# Side-chain choices for a minibinder against a Campylobacterota thioredoxin domain

This site on a thioredoxin domain-containing protein from Campylobacterota poses a mixed chemical problem. A strand offers backbone hydrogen bonds, but its side chains include acidic, basic and aromatic groups, and the nearby helix combines hydrophobic residues with lysines. A binder has to fit against all of these at once.

Target sequence, which may be one domain of the protein: MVERQPMPVSEYKNIKHNIGNGKPTILAFGMSHCYSCIAMSKVFAEVLKEHPEFQIYAIDGQKERIISRDIYKLKEMPTQIFFDAKGNEVFRHTGAYKKPVLDIILKKWGFV

Starting 92-residue minibinder: GVVVKDGVKIEVDEKNRIAIISDKKHTIRFNYRLIGKRIKKQRKEAGKKASKKNVLKEFIKFVAEALKALGFSKKQIALVKAILAKIDLGID

The predicted pose of the binder on its target:
């Protein structure tokens, strides 16, 4: 059995213009050598396989320290930041959870 | 204000309309003005009453469901709901 792969990492500069483009966005911040970050990224990858139209991006918060620390003020990873269609941050979560939890959040926030 | 009880920390920043709920494993930060605005819009589109009271009740329900899914206990969720029942969403 081929194990599910995490999301490929995006560079923030290449995807920042999608935030607020009329669709909700999730930024999933993580780093290499972070097991819970990898686990969260695999959960999001499952969601993207089912819904490839969703704007969900993995960002390396250690490599992009200005973005993670200075702009989004992250203290810990993994952290997921949810933006509405206008680009406003509506909530964020630090920690890891499994797909059933994510499905509940996506349903409530109108991704589905 | 800040409440720390029963293994949960609840912070409400009324100026910025932010609620932060955390335990050992999870921290969740809500912009409750923006969430309240979305709930109000959704209720109006569905032909439902969109009063401050109804929107707040639905916001609290959303938070409680998220916390339950993350594994917060019933006692912790009840404390959060009691604190959130007192907030002003700031949605007019």
């Amino acid at each position: 059995m081929v194990e599910r792969q995490p999301m490929p990492v995006s560079e923030y500069k290449n995807i920042k213009h999608n935030i607020g483009n009329g669709k909700p966005t999730i930024l999933a911040f993580g780093m290499s050598h972070c097991y819970s970050c990898i686990a969260m990224s695999k959960v999001f990858a499952e969601v993207l396989k089912e819904h490839p139209e969703f704007q969900i991006y993995a960002i390396d918060g250690q490599k992009e320290r200005i973005i993670s620390r200075d702009i989004y003020k992250l203290k810990e990873m993994p952290t997921q930041i949810f933006f509405d269609a206008k680009g406003n941050e509506v909530f964020r979560h630090t920690g890891a959870y499994k797909k059933p939890v994510l499905d509940i959040i996506l349903k409530k926030w109108g991704f589905v | 204000g800040v409440v720390v009880k029963d293994g949960v920390k609840i912070e409400v920043d009324e100026k910025n309309r932010i609620a932060i709920i955390s335990d050992k494993k999870h921290t969740i930060r809500f912009n409750y003005r923006l969430i309240g605005k979305r709930i109000k819009k959704q209720r109006k589109e569905a032909g439902k009453k969109a009063s401050k009271k109804n929107v707040l009740k639905e916001f609290i329900k959303f938070v409680a469901e998220a916390l339950k899914a993350l594994g917060f206990s019933k006692k912790q969720i009840a404390l959060v709901k009691a604190i959130l029942a007192k907030i002003d969403l700031g949605i007019d």

Every structure and binding outcome here is computed rather than measured.

In the starting model, binder residues Thr27, Arg29 and Asn31 pair through their backbones with the target's Thr94, Arg92 and Val90. The binder's first helix reaches target Trp109, while its second lies against target Tyr97, Val101 and Lys108. Each round makes one substitution in the reference, meaning the best design so far, and is judged against it.

## Round 1: glutamate in place of Arg29

Predicted affinity with glutamate at this binder strand position turns out lower. Arg29 packs against target Arg92 despite their shared charge, so an acid looks reasonable. Glutamate keeps the packing and backbone hydrogen bond, but lands near target Glu89, probably exchanging one repulsion for another.

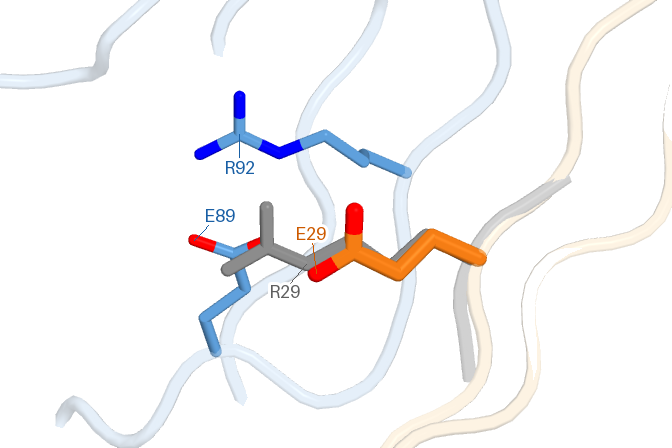
Glutamate (orange) in place of binder Arg29 (gray), with target Glu89 and Arg92 in blue. Only one of the repeated predictions is pictured each time, with dashes for its possible hydrogen bonds; only those that persist from model to model count as bonds in the text.

## Round 2: isoleucine in place of Arg29

The computed verdict on isoleucine here is that binding worsens. It removes the like-charge pairing with target Arg92 while preserving the backbone bond and packing. Isoleucine generally suits strands, but a hydrocarbon may be a poor neighbour for these charged target residues.

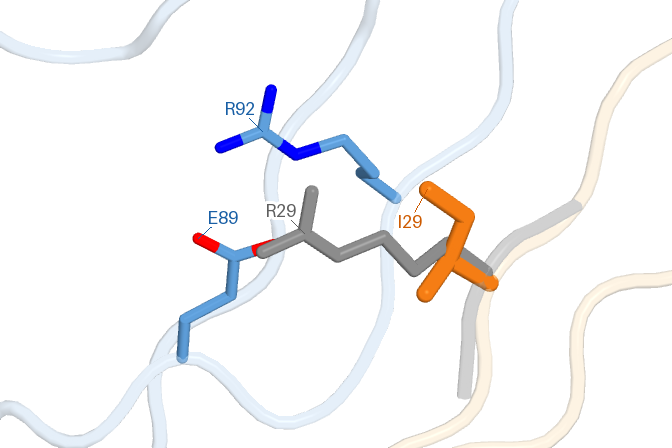
Isoleucine in place of binder Arg29, with target Glu89 and Arg92.

## Round 3: phenylalanine in place of Arg29

The phenylalanine variant shows poorer predicted binding, so Arg29 stays. An aromatic ring can stack against arginine, and this one does contact target Arg92, with the backbone bond intact. That apparently fails to compensate for losing a polar side chain.

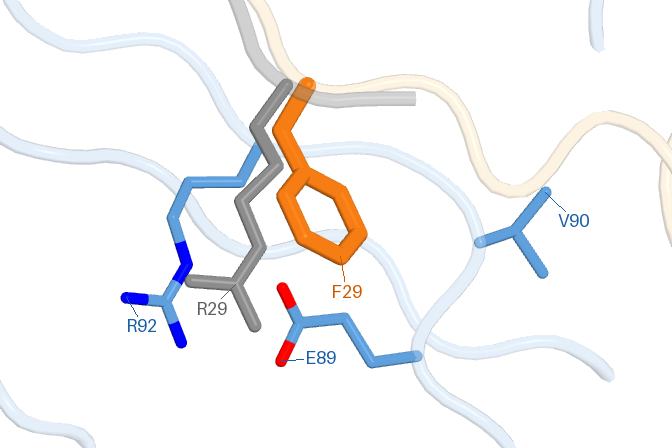
Phenylalanine in place of binder Arg29, with target Glu89, Val90 and Arg92.

## Round 4: tyrosine in place of Leu70

Modelled affinity drops with tyrosine at this position in the binder's second helix. Leu70 rests against target His93, Tyr97 and Val101, and tyrosine keeps those partners while also reaching Ile105. The wider reach does not help, perhaps because the bulky ring is awkward to accommodate.

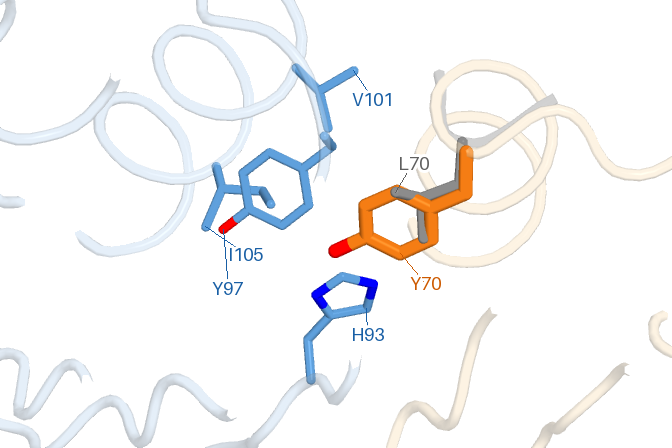
Tyrosine in place of binder Leu70, with target His93, Tyr97, Val101 and Ile105.

## Round 5: asparagine in place of Ile28

For asparagine in the binder's pairing strand, the verdict is improved predicted binding. Ile28 packs against target His93, whereas asparagine only grazes Phe91, Arg92 and His93. The contacts do not explain the gain, though a smaller side chain may let the strands settle together more easily. Asn28 joins the reference.

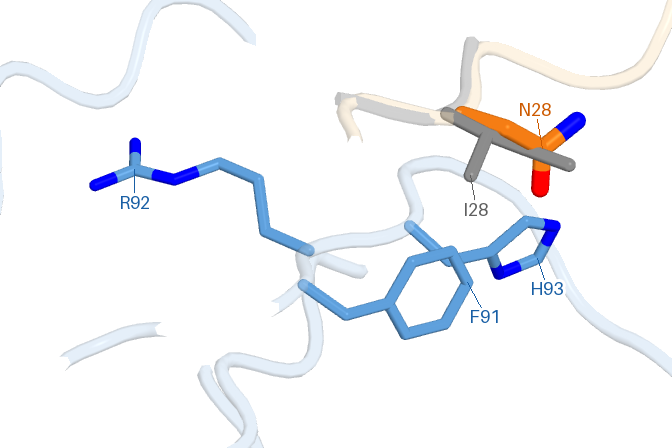
Asparagine in place of binder Ile28, with target Phe91, Arg92 and His93.

## Round 6: tryptophan in place of Phe30

The tryptophan variant shows essentially unchanged binding in the prediction. Either ring reaches from the binder strand to target Phe91, and elsewhere binder Leu70 regains contact with target His93. The larger ring finds no new partner of its own, and Phe30 stays.

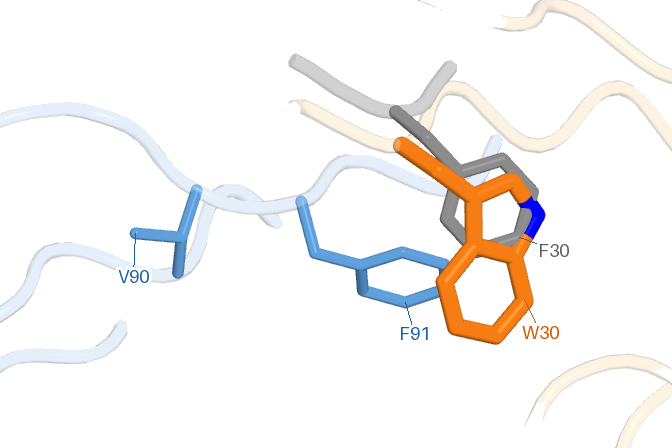
Tryptophan in place of binder Phe30, with target Val90 and Phe91.

## Round 7: methionine in place of His26

Expected affinity with methionine comes out lower. His26, in the loop just before the binder's pairing strand, both touches target His93 and hydrogen-bonds to it. Methionine supplies only the packing, which suggests that the polar interaction matters.

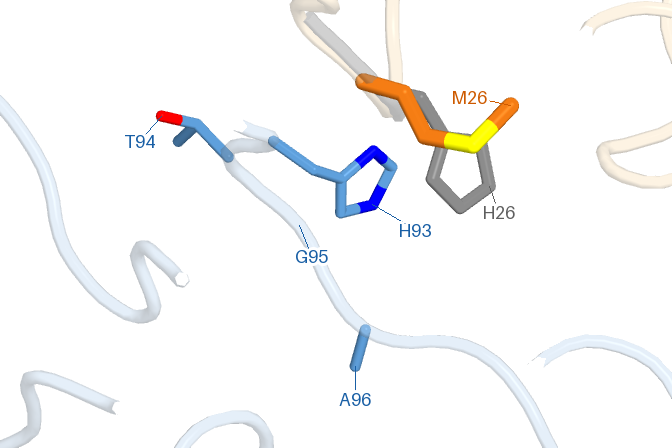
Methionine in place of binder His26, with target His93, Thr94, Gly95 and Ala96.

## Round 8: aspartate in place of Phe62

The computed verdict on aspartate in the binder's second helix is improved binding. In the reference, Phe62 lies against target Lys108 and Trp109. Aspartate keeps both contacts and adds a salt bridge to Lys108, a plausible source of the gain. Binder Arg29 also forms a salt bridge with target Glu89, and binder Phe30 reaches Trp109, so the benefit may be spread across the interface. Asp62 is carried forward.

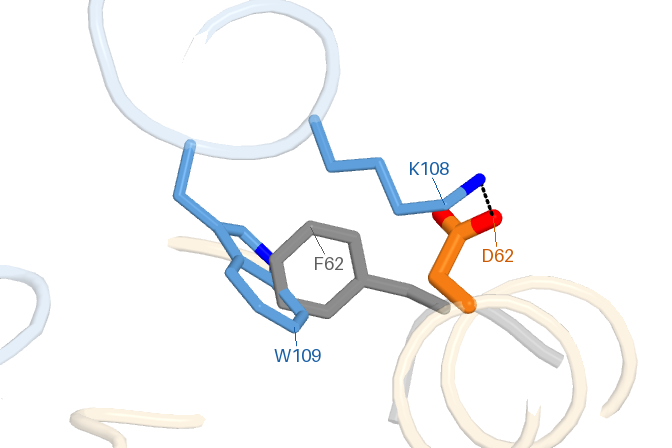
Aspartate in place of binder Phe62, with target Lys108 and Trp109.

## Round 9: alanine in place of Leu34

The alanine variant is predicted to bind about as well as the reference. Leu34, in the binder's first helix, leans on target Asn88, while alanine only brushes Glu89 and Val90. Binder Asn31 gains a hydrogen bond to the backbone of target Glu89, and binder Arg29 loses its salt bridge. These shifts may cancel or simply matter little, and Leu34 remains.

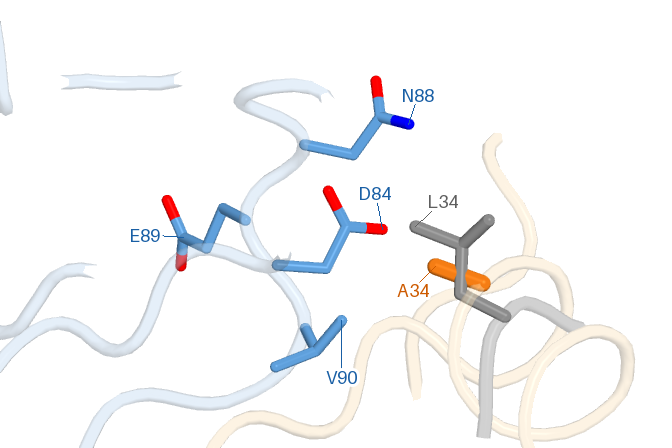
Alanine in place of binder Leu34, with target Asp84, Asn88, Glu89 and Val90.

## Round 10: leucine in place of His26

Predicted affinity with leucine in this binder loop turns out far lower. Like methionine, leucine touches target His93 without reproducing histidine's hydrogen bond. Both results point to that bond being valuable, although the contacts do not show why this loss is so large.

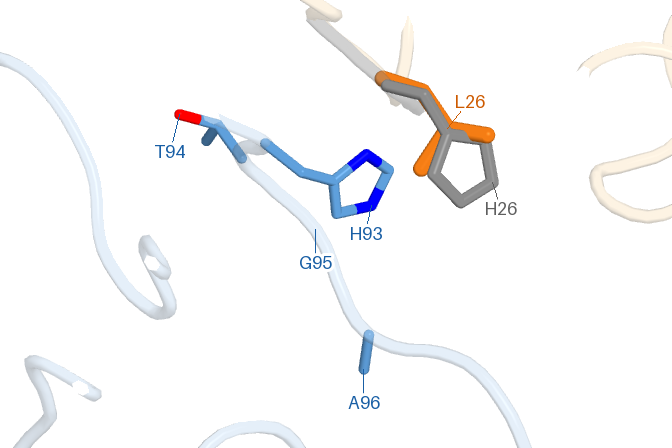
Leucine in place of binder His26, with target His93, Thr94, Gly95 and Ala96.

## Round 11: lysine in place of Arg29

The verdict for lysine is that modelled binding holds steady. It keeps arginine's backbone bond and packing with target Arg92, along with the like-charge pairing, but lacks the salt bridge to target Glu89. That bridge therefore seems dispensable. The reference keeps Arg29.

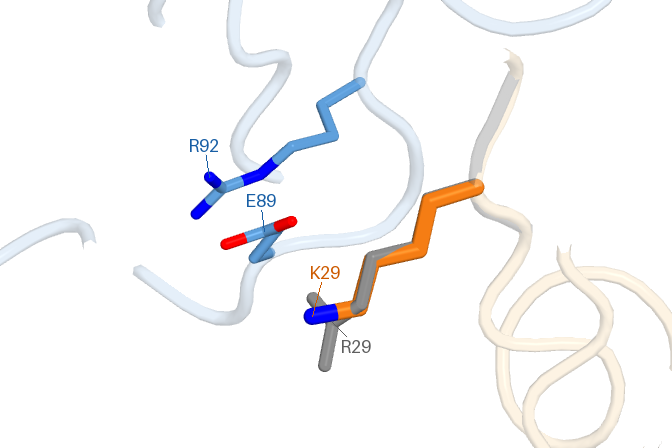
Lysine in place of binder Arg29, with target Glu89 and Arg92.

## Round 12: asparagine in place of Arg29

The asparagine variant shows about the same computed binding and is not adopted. Its neutral amide gives up both the attraction to target Glu89 and the repulsion from target Arg92, while backbone pairing and packing persist. Polarity may matter more here than positive charge.

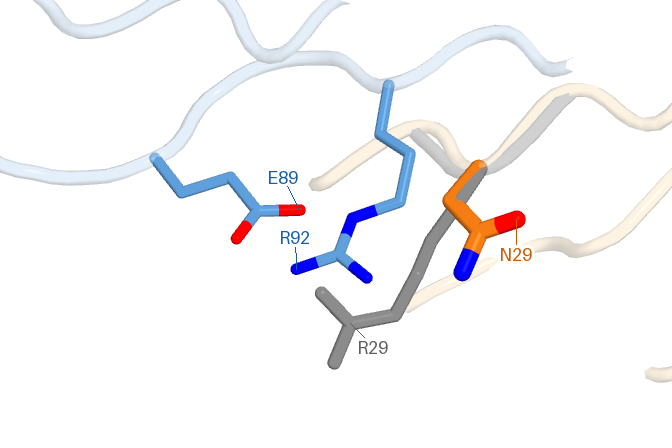
Asparagine in place of binder Arg29, with target Glu89 and Arg92.

## Round 13: valine in place of Asn28

Expected affinity with valine is essentially unchanged, so Asn28 stays. In the current reference, asparagine packs against target Phe91. Valine contacts both Phe91 and His93, while binder Arg29 loses its bridge to target Glu89. Since nonpolar valine does about as well, asparagine's earlier advantage over isoleucine may reflect size more than polarity.

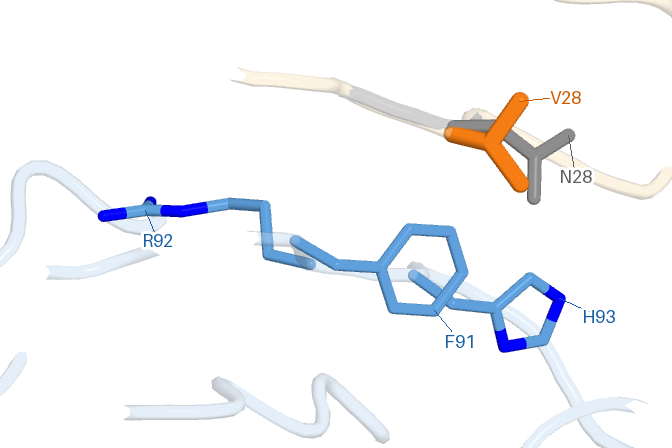
Valine in place of binder Asn28, with target Phe91, Arg92 and His93.

## Round 14: methionine in place of Arg29

For methionine, the verdict is sharply worsened predicted binding. The backbone bond and packing with target Arg92 survive, and the bridge to target Glu89 disappears. Lysine and asparagine lose that bridge without evident cost, so its loss cannot be the whole cause. Methionine fits the pattern of hydrophobic residues faring poorly here, but the size of the drop is unexplained.

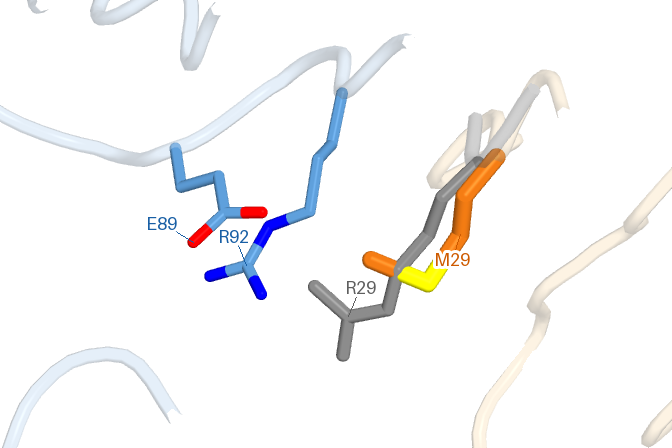
Methionine in place of binder Arg29, with target Glu89 and Arg92.

## Round 15: threonine in place of Leu70

The threonine variant shows little change in modelled binding. Leucine packs against target His93, Tyr97 and Val101, whereas the shorter threonine only skims the latter two. Taken with the tyrosine result, this suggests that the position tolerates less bulk more readily than more. Leu70 is retained.

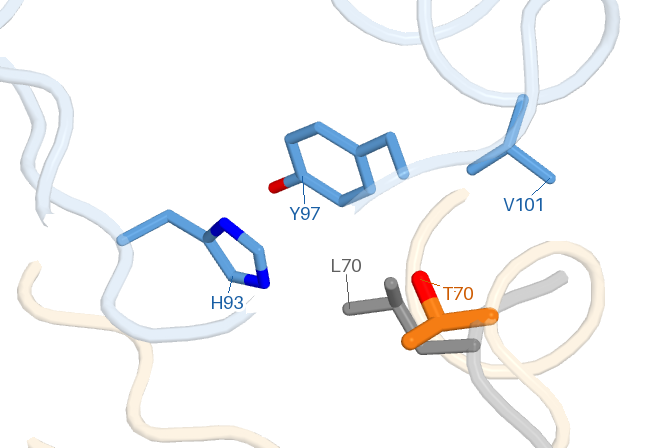
Threonine in place of binder Leu70, with target His93, Tyr97 and Val101.

## Round 16: isoleucine in place of Ala69

Computed affinity falls with isoleucine in the binder's second helix. Alanine already touches target Val101, and isoleucine finds no further partner, although binder Glu65 now contacts target Ile104. The branched side chain may crowd the interface, and it also favors a helix less than alanine does.

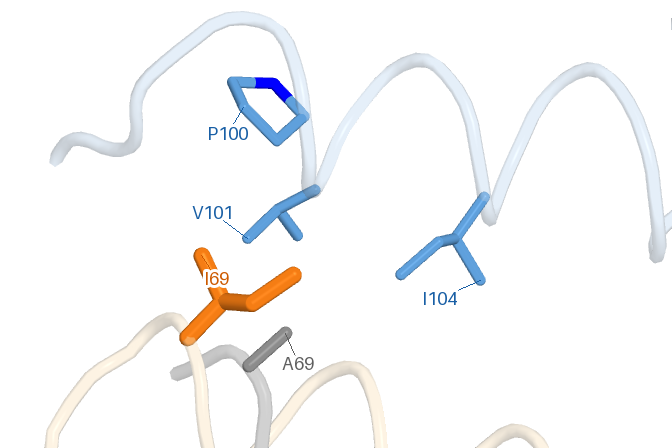
Isoleucine in place of binder Ala69, with target Pro100, Val101 and Ile104.

## Round 17: leucine in place of Ala66

The verdict on leucine, one turn earlier in the same helix, is improved predicted binding. Alanine reaches only target Trp109, while leucine also meets Phe91 and Ile105, probably filling a hydrophobic space between the target's strand and helix. The gain comes even though binder Arg29 loses its bridge to target Glu89 and binder Ala69 loses contact with target Val101. Leu66 joins the reference.

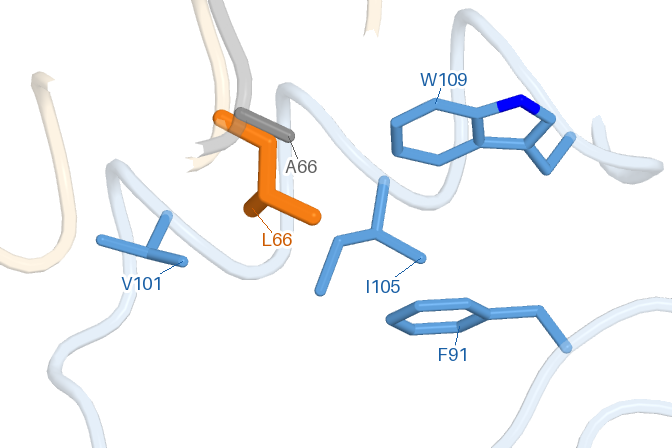
Leucine in place of binder Ala66, with target Phe91, Val101, Ile105 and Trp109.

## The resulting design

The best design overall carries asparagine in place of Ile28, aspartate in place of Phe62 and leucine in place of Ala66. Its predicted binding is far better than that of the start, and its interface is modelled with confidence.

Final sequence: GVVVKDGVKIEVDEKNRIAIISDKKHTNRFNYRLIGKRIKKQRKEAGKKASKKNVLKEFIKDVAELLKALGFSKKQIALVKAILAKIDLGID

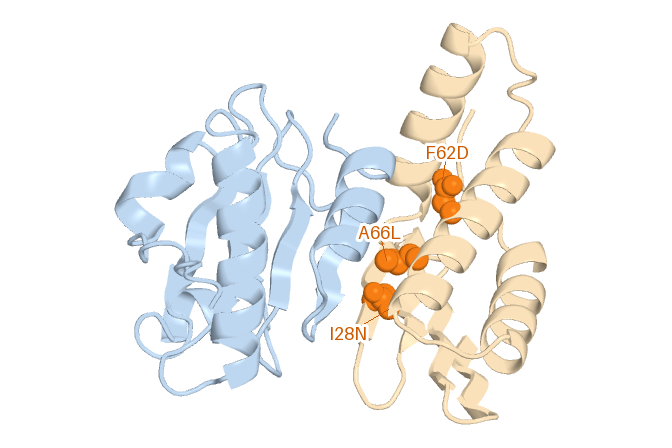
The whole final complex, with the target in pale blue, the binder in pale orange and the side chains that differ from the start as orange spheres.

## What this target wants from a binder

The favored designs rest on strand pairing, with binder positions 27, 29 and 31 bonded to the backbone of target Thr94, Arg92 and Val90. Around that pairing, the predictions favor histidine at 26 to hydrogen-bond with target His93, a compact residue such as asparagine or valine at 28, and a polar, nonacidic residue at 29. Either phenylalanine or tryptophan serves at 30, against target Phe91.

On the binder's second helix, the predictions favor aspartate at 62, which joins Glu65 in pairing with target Lys108, and leucine at 66, facing target Phe91, Ile105 and Trp109. Binder positions 34 and 70 appear to tolerate smaller side chains.

They disfavor methionine or leucine at 26, glutamate or hydrophobic residues at 29, isoleucine at 69 and tyrosine at 70. Among these substitutions, added hydrophobic bulk improves predicted binding only at 66, where it reaches the nonpolar patch between the target's strand and helix.